# A nanobody against the dematin headpiece

Target, the headpiece (HP) domain of human dematin: VLEQKIYPYEMLVVTNKGRTKLPPGVDRMRLERHLSAEDFSRVFAMSPEEFGKLALWKRNELKKKASLF

Starting nanobody (VHH): EVQLLESGGGLVQPGGSLRLSCAASGFSFYEHGVSWVRQAPGKGPEWVSGISGIAGIEYYARSVEGRFTISRDNSKNTLYLQMNSLRAEDTAVYYCAKLLYLSFDNGHVYIEHRGQGTLVTVSS

In silico complex, binder last:
């Protein structure tokens, strides 16, 4: 089974200042897809499935709060 | 072993304010989400508010949004609930709970562990 490139939350965080270069193979438009299921739950308190049910504006709001936008 | 200890409950008049605390051991609030759940006499549990781990995203039930504020102090492993503009319907035993996840279907909340609770009574 090919594994998507998964990185710790801290390696995926984006800030407007002091931005760290993202790891190889990361989709900047979908940073949250590079979280493990466990880290996804720790960050958002919901499963990726539940997150996907949210409207786009809400998903983007939560990603921004998590510094993954 | 996960342990949660709620405190800060009491008797308060409608429109009043109260601050609840929850001291936790056996897990880290930074690593795991936590929530407040309440249970009024003769009713089932109702999720009130939660805060995710790592990123600290705050979530609120519609019934308390704008009136209650959840917060945490990760250095003390303590969770807080600031309750303002209290109403009689807020009367309940309030529990601190380790949050597994939120589900938007039917408002289900999965509670892994909870404390013994602290009683909040809002009455004239």
């Amino acid at each position: 089974v090919l594994e998507q490139k998964i990185y710790p939350y801290e390696m995926l965080v984006v800030t407007n200042k002091g931005r760290t270069k993202l790891p190889p193979g990361v989709d900047r438009m979908r940073l949250e897809r590079h979280l493990s299921a466990e880290d996804f739950s720790r960050v958002f308190a919901m499963s990726p499935e539940e997150f996907g049910k949210l409207a786009l504006w809400k998903r983007n709001e939560l990603k921004k709060k998590a510094s993954l936008f | 072993e996960v342990q949660l200890l709620e405190s800060g409950g009491g008797l308060v008049q409608p429109g009043g304010s109260l601050r609840l605390s929850c001291a936790a051991s056996g897990f880290s609030f930074y690593e795991h989400g936590v929530s407040w759940v309440r249970q009024a006499p003769g009713k089932g549990p109702e999720w009130v508010s939660g805060i995710s781990g790592i990123a600290g995203i705050e979530y609120y039930a519609r019934s308390v949004e704008g009136r209650f504020t959840i917060s945490r102090d990760n250095s003390k492993n303590t969770l807080y609930l600031q309750m303002n503009s209290l109403r009689a319907e807020d009367t309940a035993v309030y529990y601190c709970a380790k949050l597994l996840y939120l589900s938007f279907d039917n408002g289900h909340v999965y509670i892994e562990h909870r404390g013994q609770g602290t009683l909040v009574t809002v009455s004239s």

The site centred on target residues Ser41 to Met46, where a helix ran into a loop. The nanobody's CDR2 lay against target Arg42, Val43 and Phe44, while CDR3 reached toward target Ala45, Met46, Glu50 and Lys53. All structures and binding changes were computed predictions, not laboratory measurements. Residues are numbered sequentially along each chain, not by an antibody scheme, and every mutation was in the binder.

## The CDR2 and CDR3 contacts

The first candidate was G53A/I54L. Binder Gly53 had made a backbone hydrogen bond with target Arg42, and binder Ile54 had rested against target Tyr9, Arg42 and Val43. Benchmarked against the starting design, the variant ranked higher for predicted binding and became the running best. Both positions kept their contacts, while Ala53 added packing against Arg42 and binder Leu54 added a backbone hydrogen bond to it. A snugger fit on the helix probably helped, though neither mutation was tested alone.

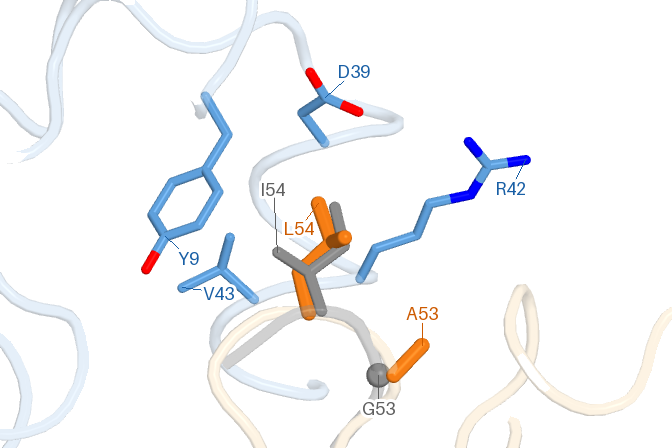
G53A/I54L with target Tyr9, Asp39, Arg42 and Val43; in close-ups, old side chains are gray, new ones orange and target residues blue. These views use one predicted model apiece and draw its polar contacts as dashes; some don't hold up in repeat predictions, and the text doesn't count them.

Next came L99I/D105L. Binder Leu99 had grazed target Ala45, and Asp105 had formed a salt bridge with target Lys53 while lying near the like-charged Glu50. The predicted outcome for target engagement was essentially no change, and the pair was dropped. Ile99 made no steady contact, and Leu105 lay against Lys53. Losing an attraction and a repulsion together may have evened out.

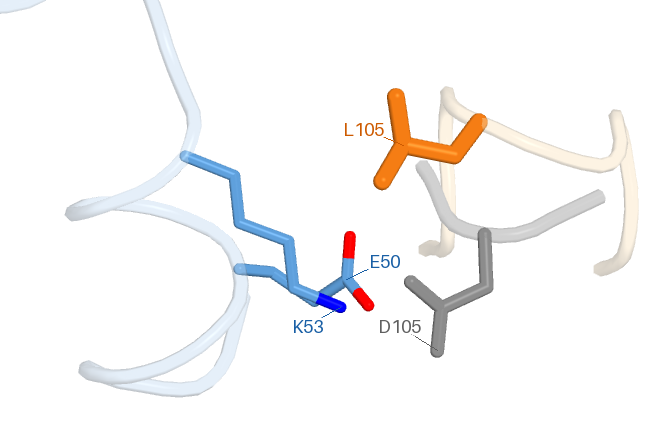
D105L with target Glu50 and Lys53, the old binder overlaid on the new pose.

S103I replaced a serine that had only brushed target Glu50. Predicted affinity after the mutation was sharply reduced. No reliable pose emerged, and so slight an original contact did not explain the loss.

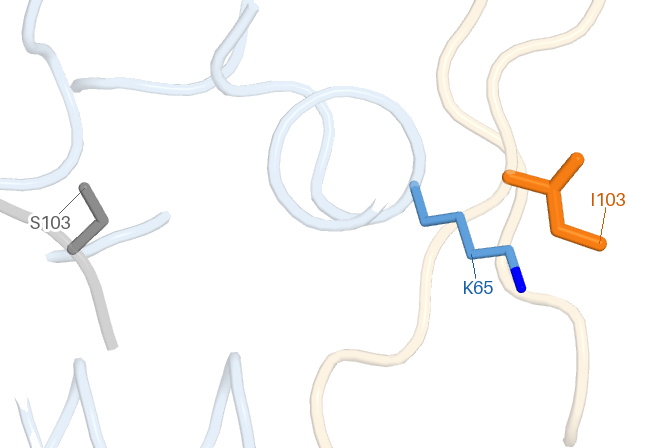
S103I with target Lys65, the old binder overlaid on the new pose.

I57F enlarged a side chain that had sat against target Phe44 and Lys65. As I read the prediction, this was a large loss for binding. The complex could not be modelled with confidence; perhaps the rigid ring did not fit where isoleucine had.

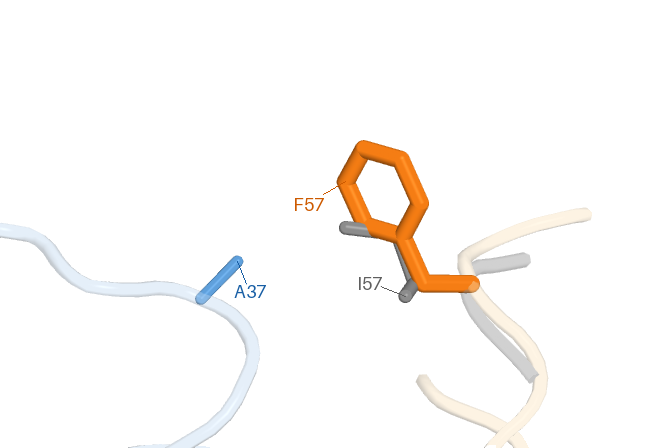
I57F with target Ala37, the old binder overlaid on the new pose.

L54D/I57M changed the leucine on target Tyr9, Arg42 and Val43, and the isoleucine on target Phe44 and Lys65. Against the running best, the variant ranked far lower for predicted binding. Its placement was uncertain. Burying a carboxylate was a plausible cost, but the methionine could also have contributed.

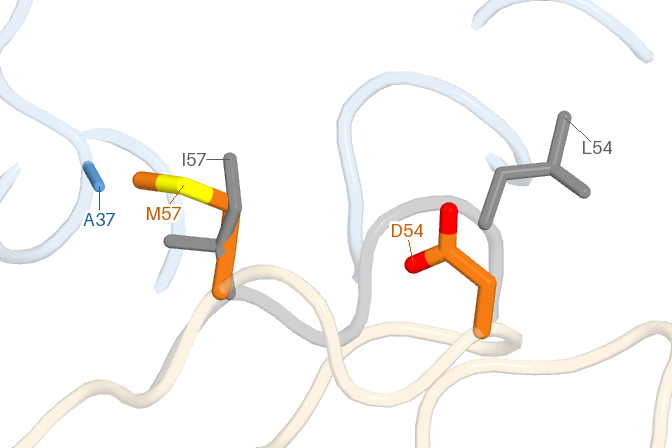
L54D/I57M with target Ala37, the old binder overlaid on the new pose.

E31I/A55S/L102Y/F104Y spanned all three CDRs. Binder Glu31 had skimmed target Arg42, Ala55 had touched target Ala66, and Leu102 had shared a backbone hydrogen bond with target Ala45. Binder Phe104 had covered target Met46, Glu50 and Leu54. The computed outcome for engagement was a heavy loss. With no dependable pose, the damage could not be traced to any one mutation.

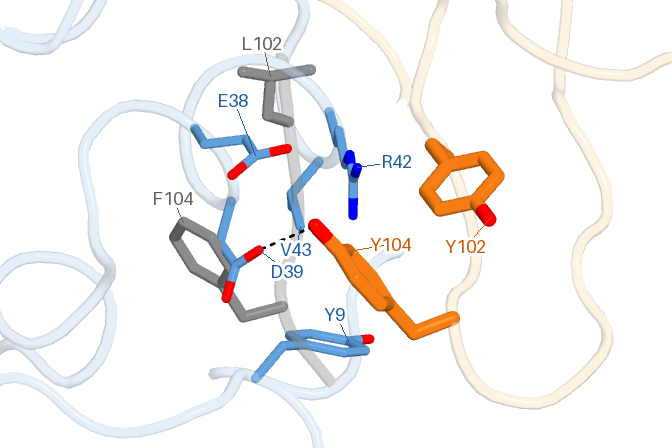
L102Y/F104Y with target Tyr9, Glu38, Asp39, Arg42 and Val43, the old binder overlaid on the new pose.

I57Y/Y59K/Y101F/F104I altered the packing residues Ile57 and Phe104 along with two tyrosines. Binder Tyr59 had hydrogen-bonded to the backbone of target Phe44 and nestled among Phe44, Met46 and Leu62, while Tyr101 had lightly touched target Ala45 and Met46. Expected affinity afterwards was greatly reduced. No convincing pose was found, possibly because two neighbours of target Phe44 were disturbed at once.

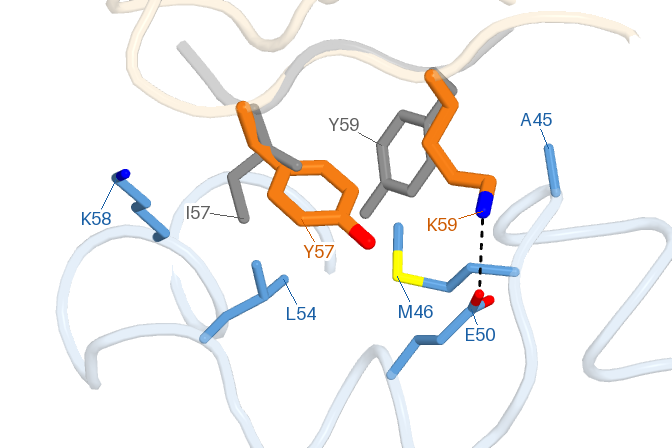
I57Y/Y59K with target Ala45, Met46, Glu50, Leu54 and Lys58, the old binder overlaid on the new pose.

## The CDR1 edge and the CDR3 tip

G33N added a side chain where glycine had made no steady target contact. To my eye, the prediction showed a gain for binding, and this candidate became the running best. Asn33 hydrogen-bonded to the backbone of target Ser41 and packed against Ala45. Binder Glu31 also gained a backbone hydrogen bond to target Arg42, while Ala55 and Ile57 reached target Val43 and Leu62, respectively. The small amide seemed to supply a polar anchor that settled the surrounding loops.

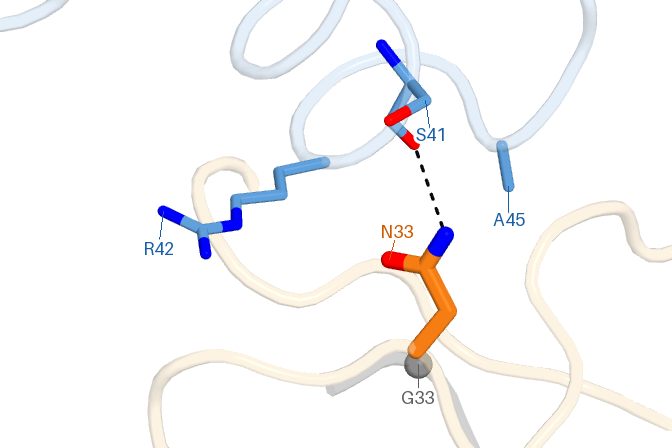
G33N with target Ser41, Arg42 and Ala45.

Y101G/F104L/D105L/V109A followed. In the updated complex, binder Tyr101 had leaned on target Met46 and Ser47, and Asp105 had sat near target Glu50; Phe104 and Val109 had no lasting contacts. Benchmarked against the running best, the variant ranked about equally for predicted binding and was not kept. Leu104 packed against target Ala45 and took over the backbone bond from binder Leu102, while Leu105 met target Met46 and Glu50. Losing the Tyr101 contacts and the salt bridge from binder Glu31 to target Arg42 may have offset the new packing.

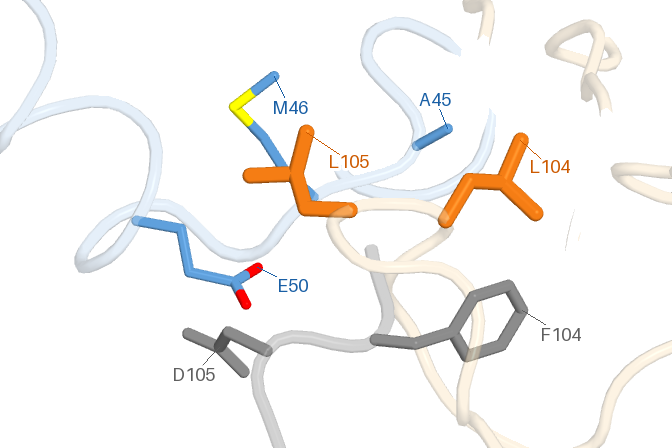
F104L/D105L with target Ala45, Met46 and Glu50, the old binder overlaid on the new pose.

N33A/E58T/D105S/H108R replaced the asparagine bonded to target Ser41, the aspartate near target Glu50, and two residues without steady contacts. The modelled outcome for engagement was a loss. Ala33 scarcely reached target Ala45, and the other three held no stable contact. The missing Asn33 hydrogen bond was the likeliest cause, apparently outweighing new bonds from binder Tyr101 to target Ser47 and Glu50.

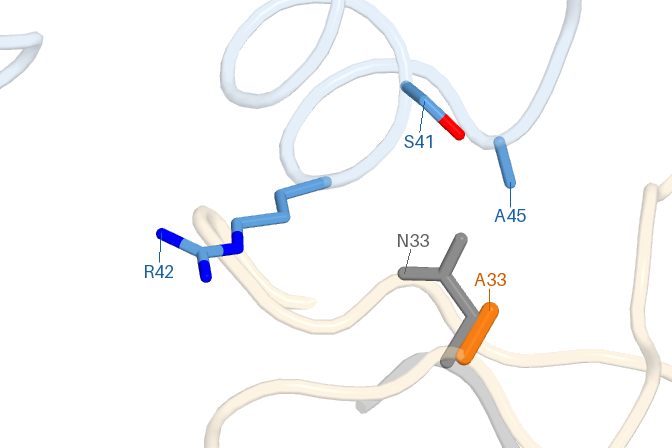
N33A with target Ser41, Arg42 and Ala45.

S28T added a methyl group to a serine with no persistent target contact. Predicted affinity was about unchanged, and the serine stayed. Thr28 also lay off the interface, which probably explained the result.

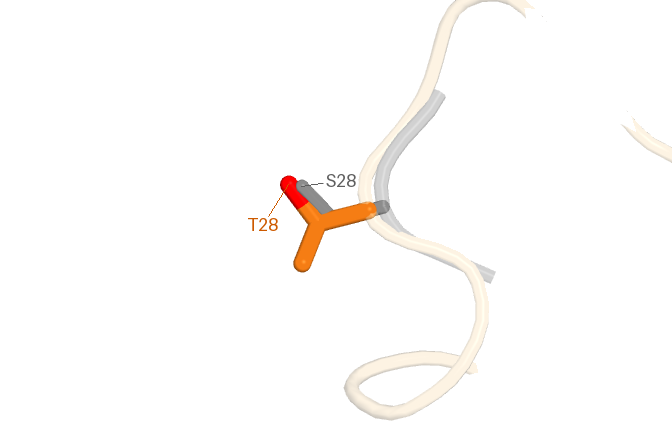
S28T, with no target residue close enough to be drawn.

D105L on its own removed the negative charge beside target Glu50. As I saw it, this was a non-event for predicted binding, and it was not carried forward. Leu105 packed against target Glu50 and Lys53 and made a backbone hydrogen bond to Glu50. However, binder Glu31 lost its salt bridge and Tyr101 left target Met46, perhaps cancelling the benefit.

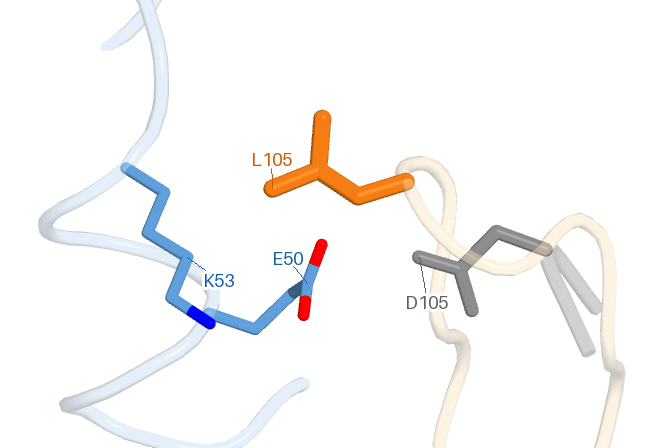
D105L with target Glu50 and Lys53, the old binder overlaid on the new pose.

## Around target Val43 and Met46

L54E/A55W changed the leucine that had lain across target Tyr9, Asp39, Arg42 and Val43, and the alanine against target Val43 and Ala66. Set beside the running best, the variant ranked far lower for computed binding. It had no trustworthy pose; either the added charge or the added bulk could have been responsible.

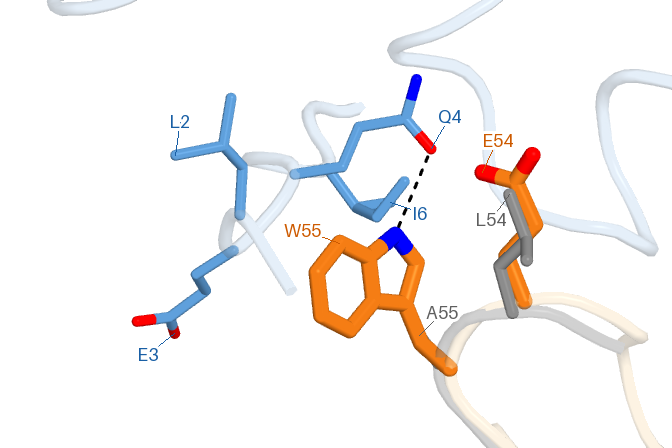
L54E/A55W with target Leu2, Glu3, Gln4 and Ile6, the old binder overlaid on the new pose.

A53W/L54N/I57F/Y101N changed that leucine again, with three other residues. Binder Ala53 had contacted target Arg42, Ile57 had met target Phe44, Leu62 and Lys65, and Tyr101 had touched target Met46 and Ser47. The predicted outcome for engagement was a large loss. The pose was too doubtful to interpret, although I57F had already been damaging alone.

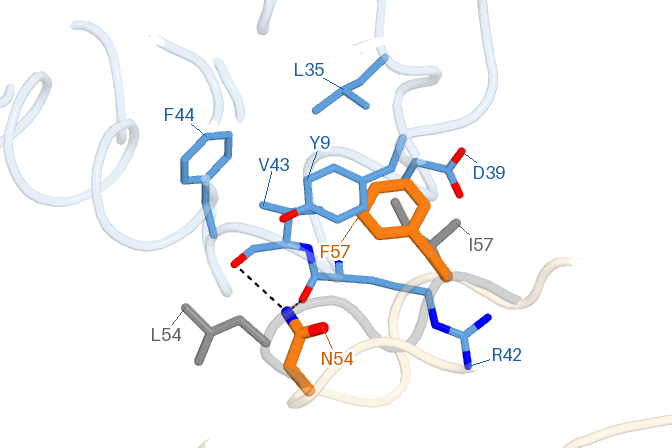
L54N/I57F with target Tyr9, Leu35, Asp39, Arg42, Val43 and Phe44, the old binder overlaid on the new pose.

L54E then changed only the leucine on the patch around target Tyr9 and Val43. Modelled affinity was steeply reduced, with no well-defined complex. Glutamate would probably have had to shed water against a nonpolar surface, close to the negative charge of target Asp39.

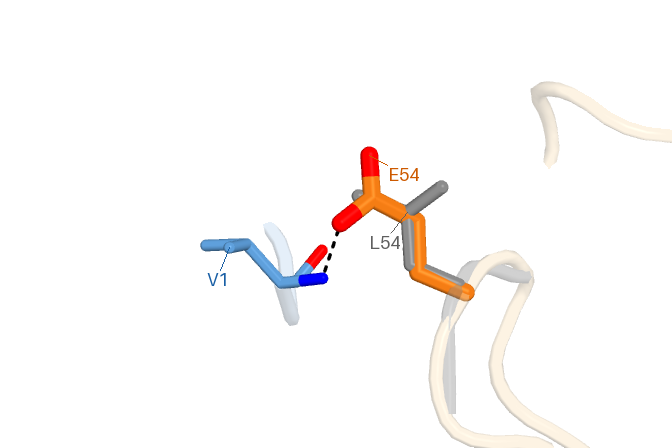
L54E with target Val1, the old binder overlaid on the new pose.

L100E/Y101F replaced a leucine that had just reached target Ser41 and the tyrosine on target Met46 and Ser47. I read this as a major loss for predicted binding. No secure pose remained. Since position 101 had tolerated even glycine in another combination, I suspected the new charge at 100.

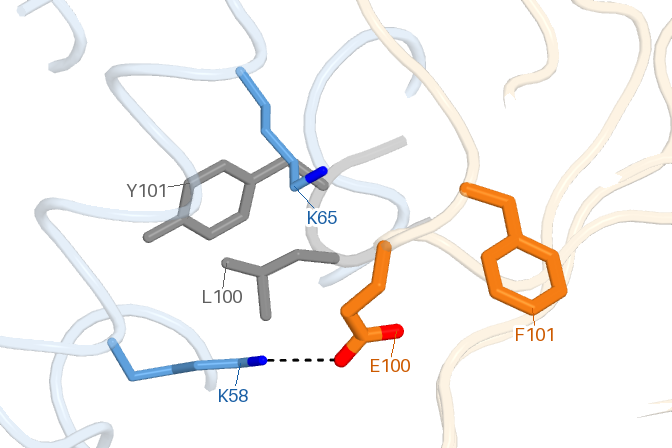
L100E/Y101F with target Lys58 and Lys65, the old binder overlaid on the new pose.

S52W replaced a serine that had hydrogen-bonded to the backbone of target Val43. Compared with the running best, the variant ranked much lower for predicted binding and could not be placed confidently. Tryptophan lacked the hydroxyl and was probably too large to sit so near the target backbone.

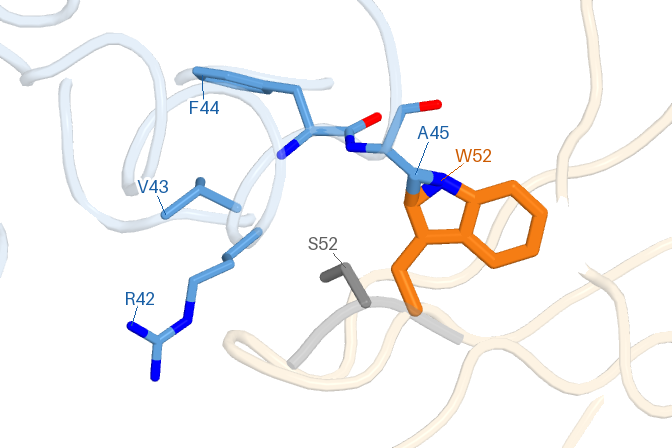
S52W with target Arg42, Val43, Phe44 and Ala45.

L54Y put an aromatic ring where leucine had contacted target Tyr9, Asp39, Arg42 and Val43. The expected outcome for engagement was a severe loss, and the pose was unreliable. Together with the earlier substitutions, this suggested that the patch needed aliphatic shape as well as an uncharged side chain.

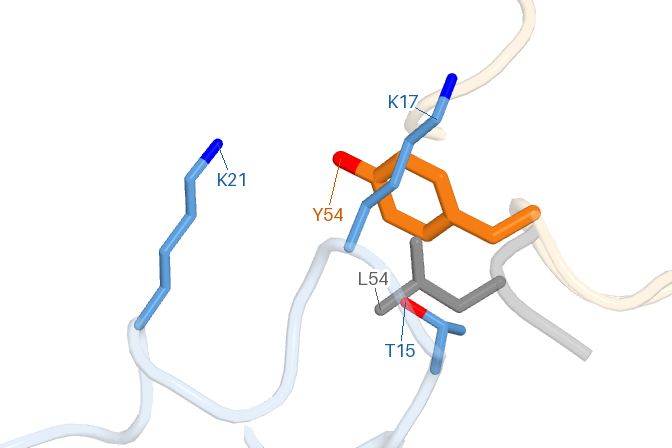
L54Y with target Thr15, Lys17 and Lys21, the old binder overlaid on the new pose.

L99I/Y101G/F104L/D105L reworked CDR3. Binder Leu99 and Phe104 had lacked steady contacts, Tyr101 had rested on target Met46 and Ser47, and Asp105 had faced target Glu50. Predicted affinity was improved, and the candidate became the running best. Leu104 packed against target Met46 and Leu54, and Leu105 against target Lys53 and Leu54. Gly101 only grazed target Ala45, and Ile99 made no steady contact.

Glycine may have let the loop bring both leucines onto nonpolar surface. Yet the same three mutations had been neutral with V109A in place of L99I, so the gain seemed to depend on the combination, including residues outside the interface.

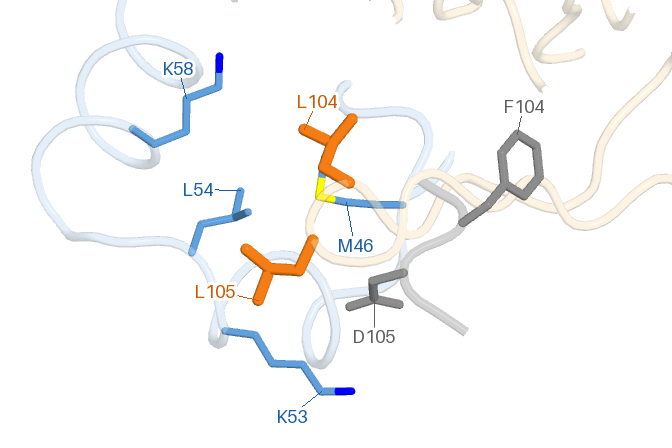
F104L/D105L with target Met46, Lys53, Leu54 and Lys58, the old binder overlaid on the new pose.

## The whole interface

The best design overall carried G33N/G53A/I54L/L99I/Y101G/F104L/D105L. It ranked far above the start for predicted binding, and its interface was modelled with confidence.

Final sequence: EVQLLESGGGLVQPGGSLRLSCAASGFSFYEHNVSWVRQAPGKGPEWVSGISALAGIEYYARSVEGRFTISRDNSKNTLYLQMNSLRAEDTAVYYCAKILGLSLLNGHVYIEHRGQGTLVTVSS

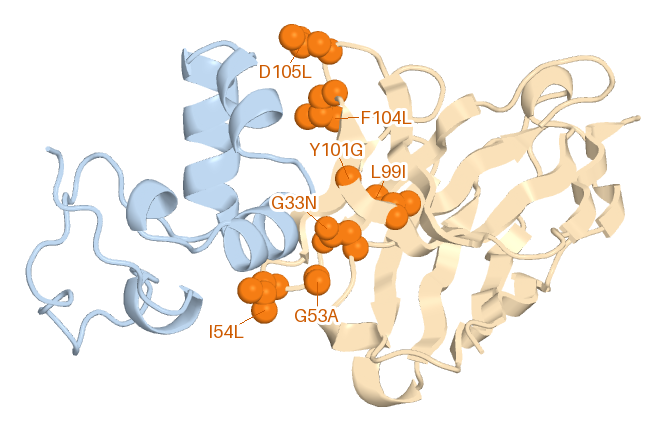
The final complex, with the target pale blue, the binder pale orange and side chains that differ from the start as orange spheres.

The predictions favored a closely fitted CDR2. Binder position 54 suited an aliphatic residue, with leucine against target Tyr9 and Val43, flanked by alanines at 53 and 55. Binder Ile57 and Tyr59 covered target Phe44. Hydrogen bonds to the target backbone appeared to hold this arrangement in register, from binder Asn33 to Ser41, Ser52 to Val43 and Tyr59 to Phe44, while binder Glu31 paired with target Arg42.

In CDR3, the favored combination had leucines at 104 and 105 over target Met46, Lys53 and Leu54, together with binder Gly101 and Ile99. Binder Leu102 kept its backbone bond to target Ala45, and Ser103 hydrogen-bonded to target Glu50.

The predictions argued against acidic residues or tyrosine at binder position 54, tryptophan at 52, phenylalanine at 57 and isoleucine at 103. With less certainty, they also disfavored a negative charge at 100 and removal of the amide at 33.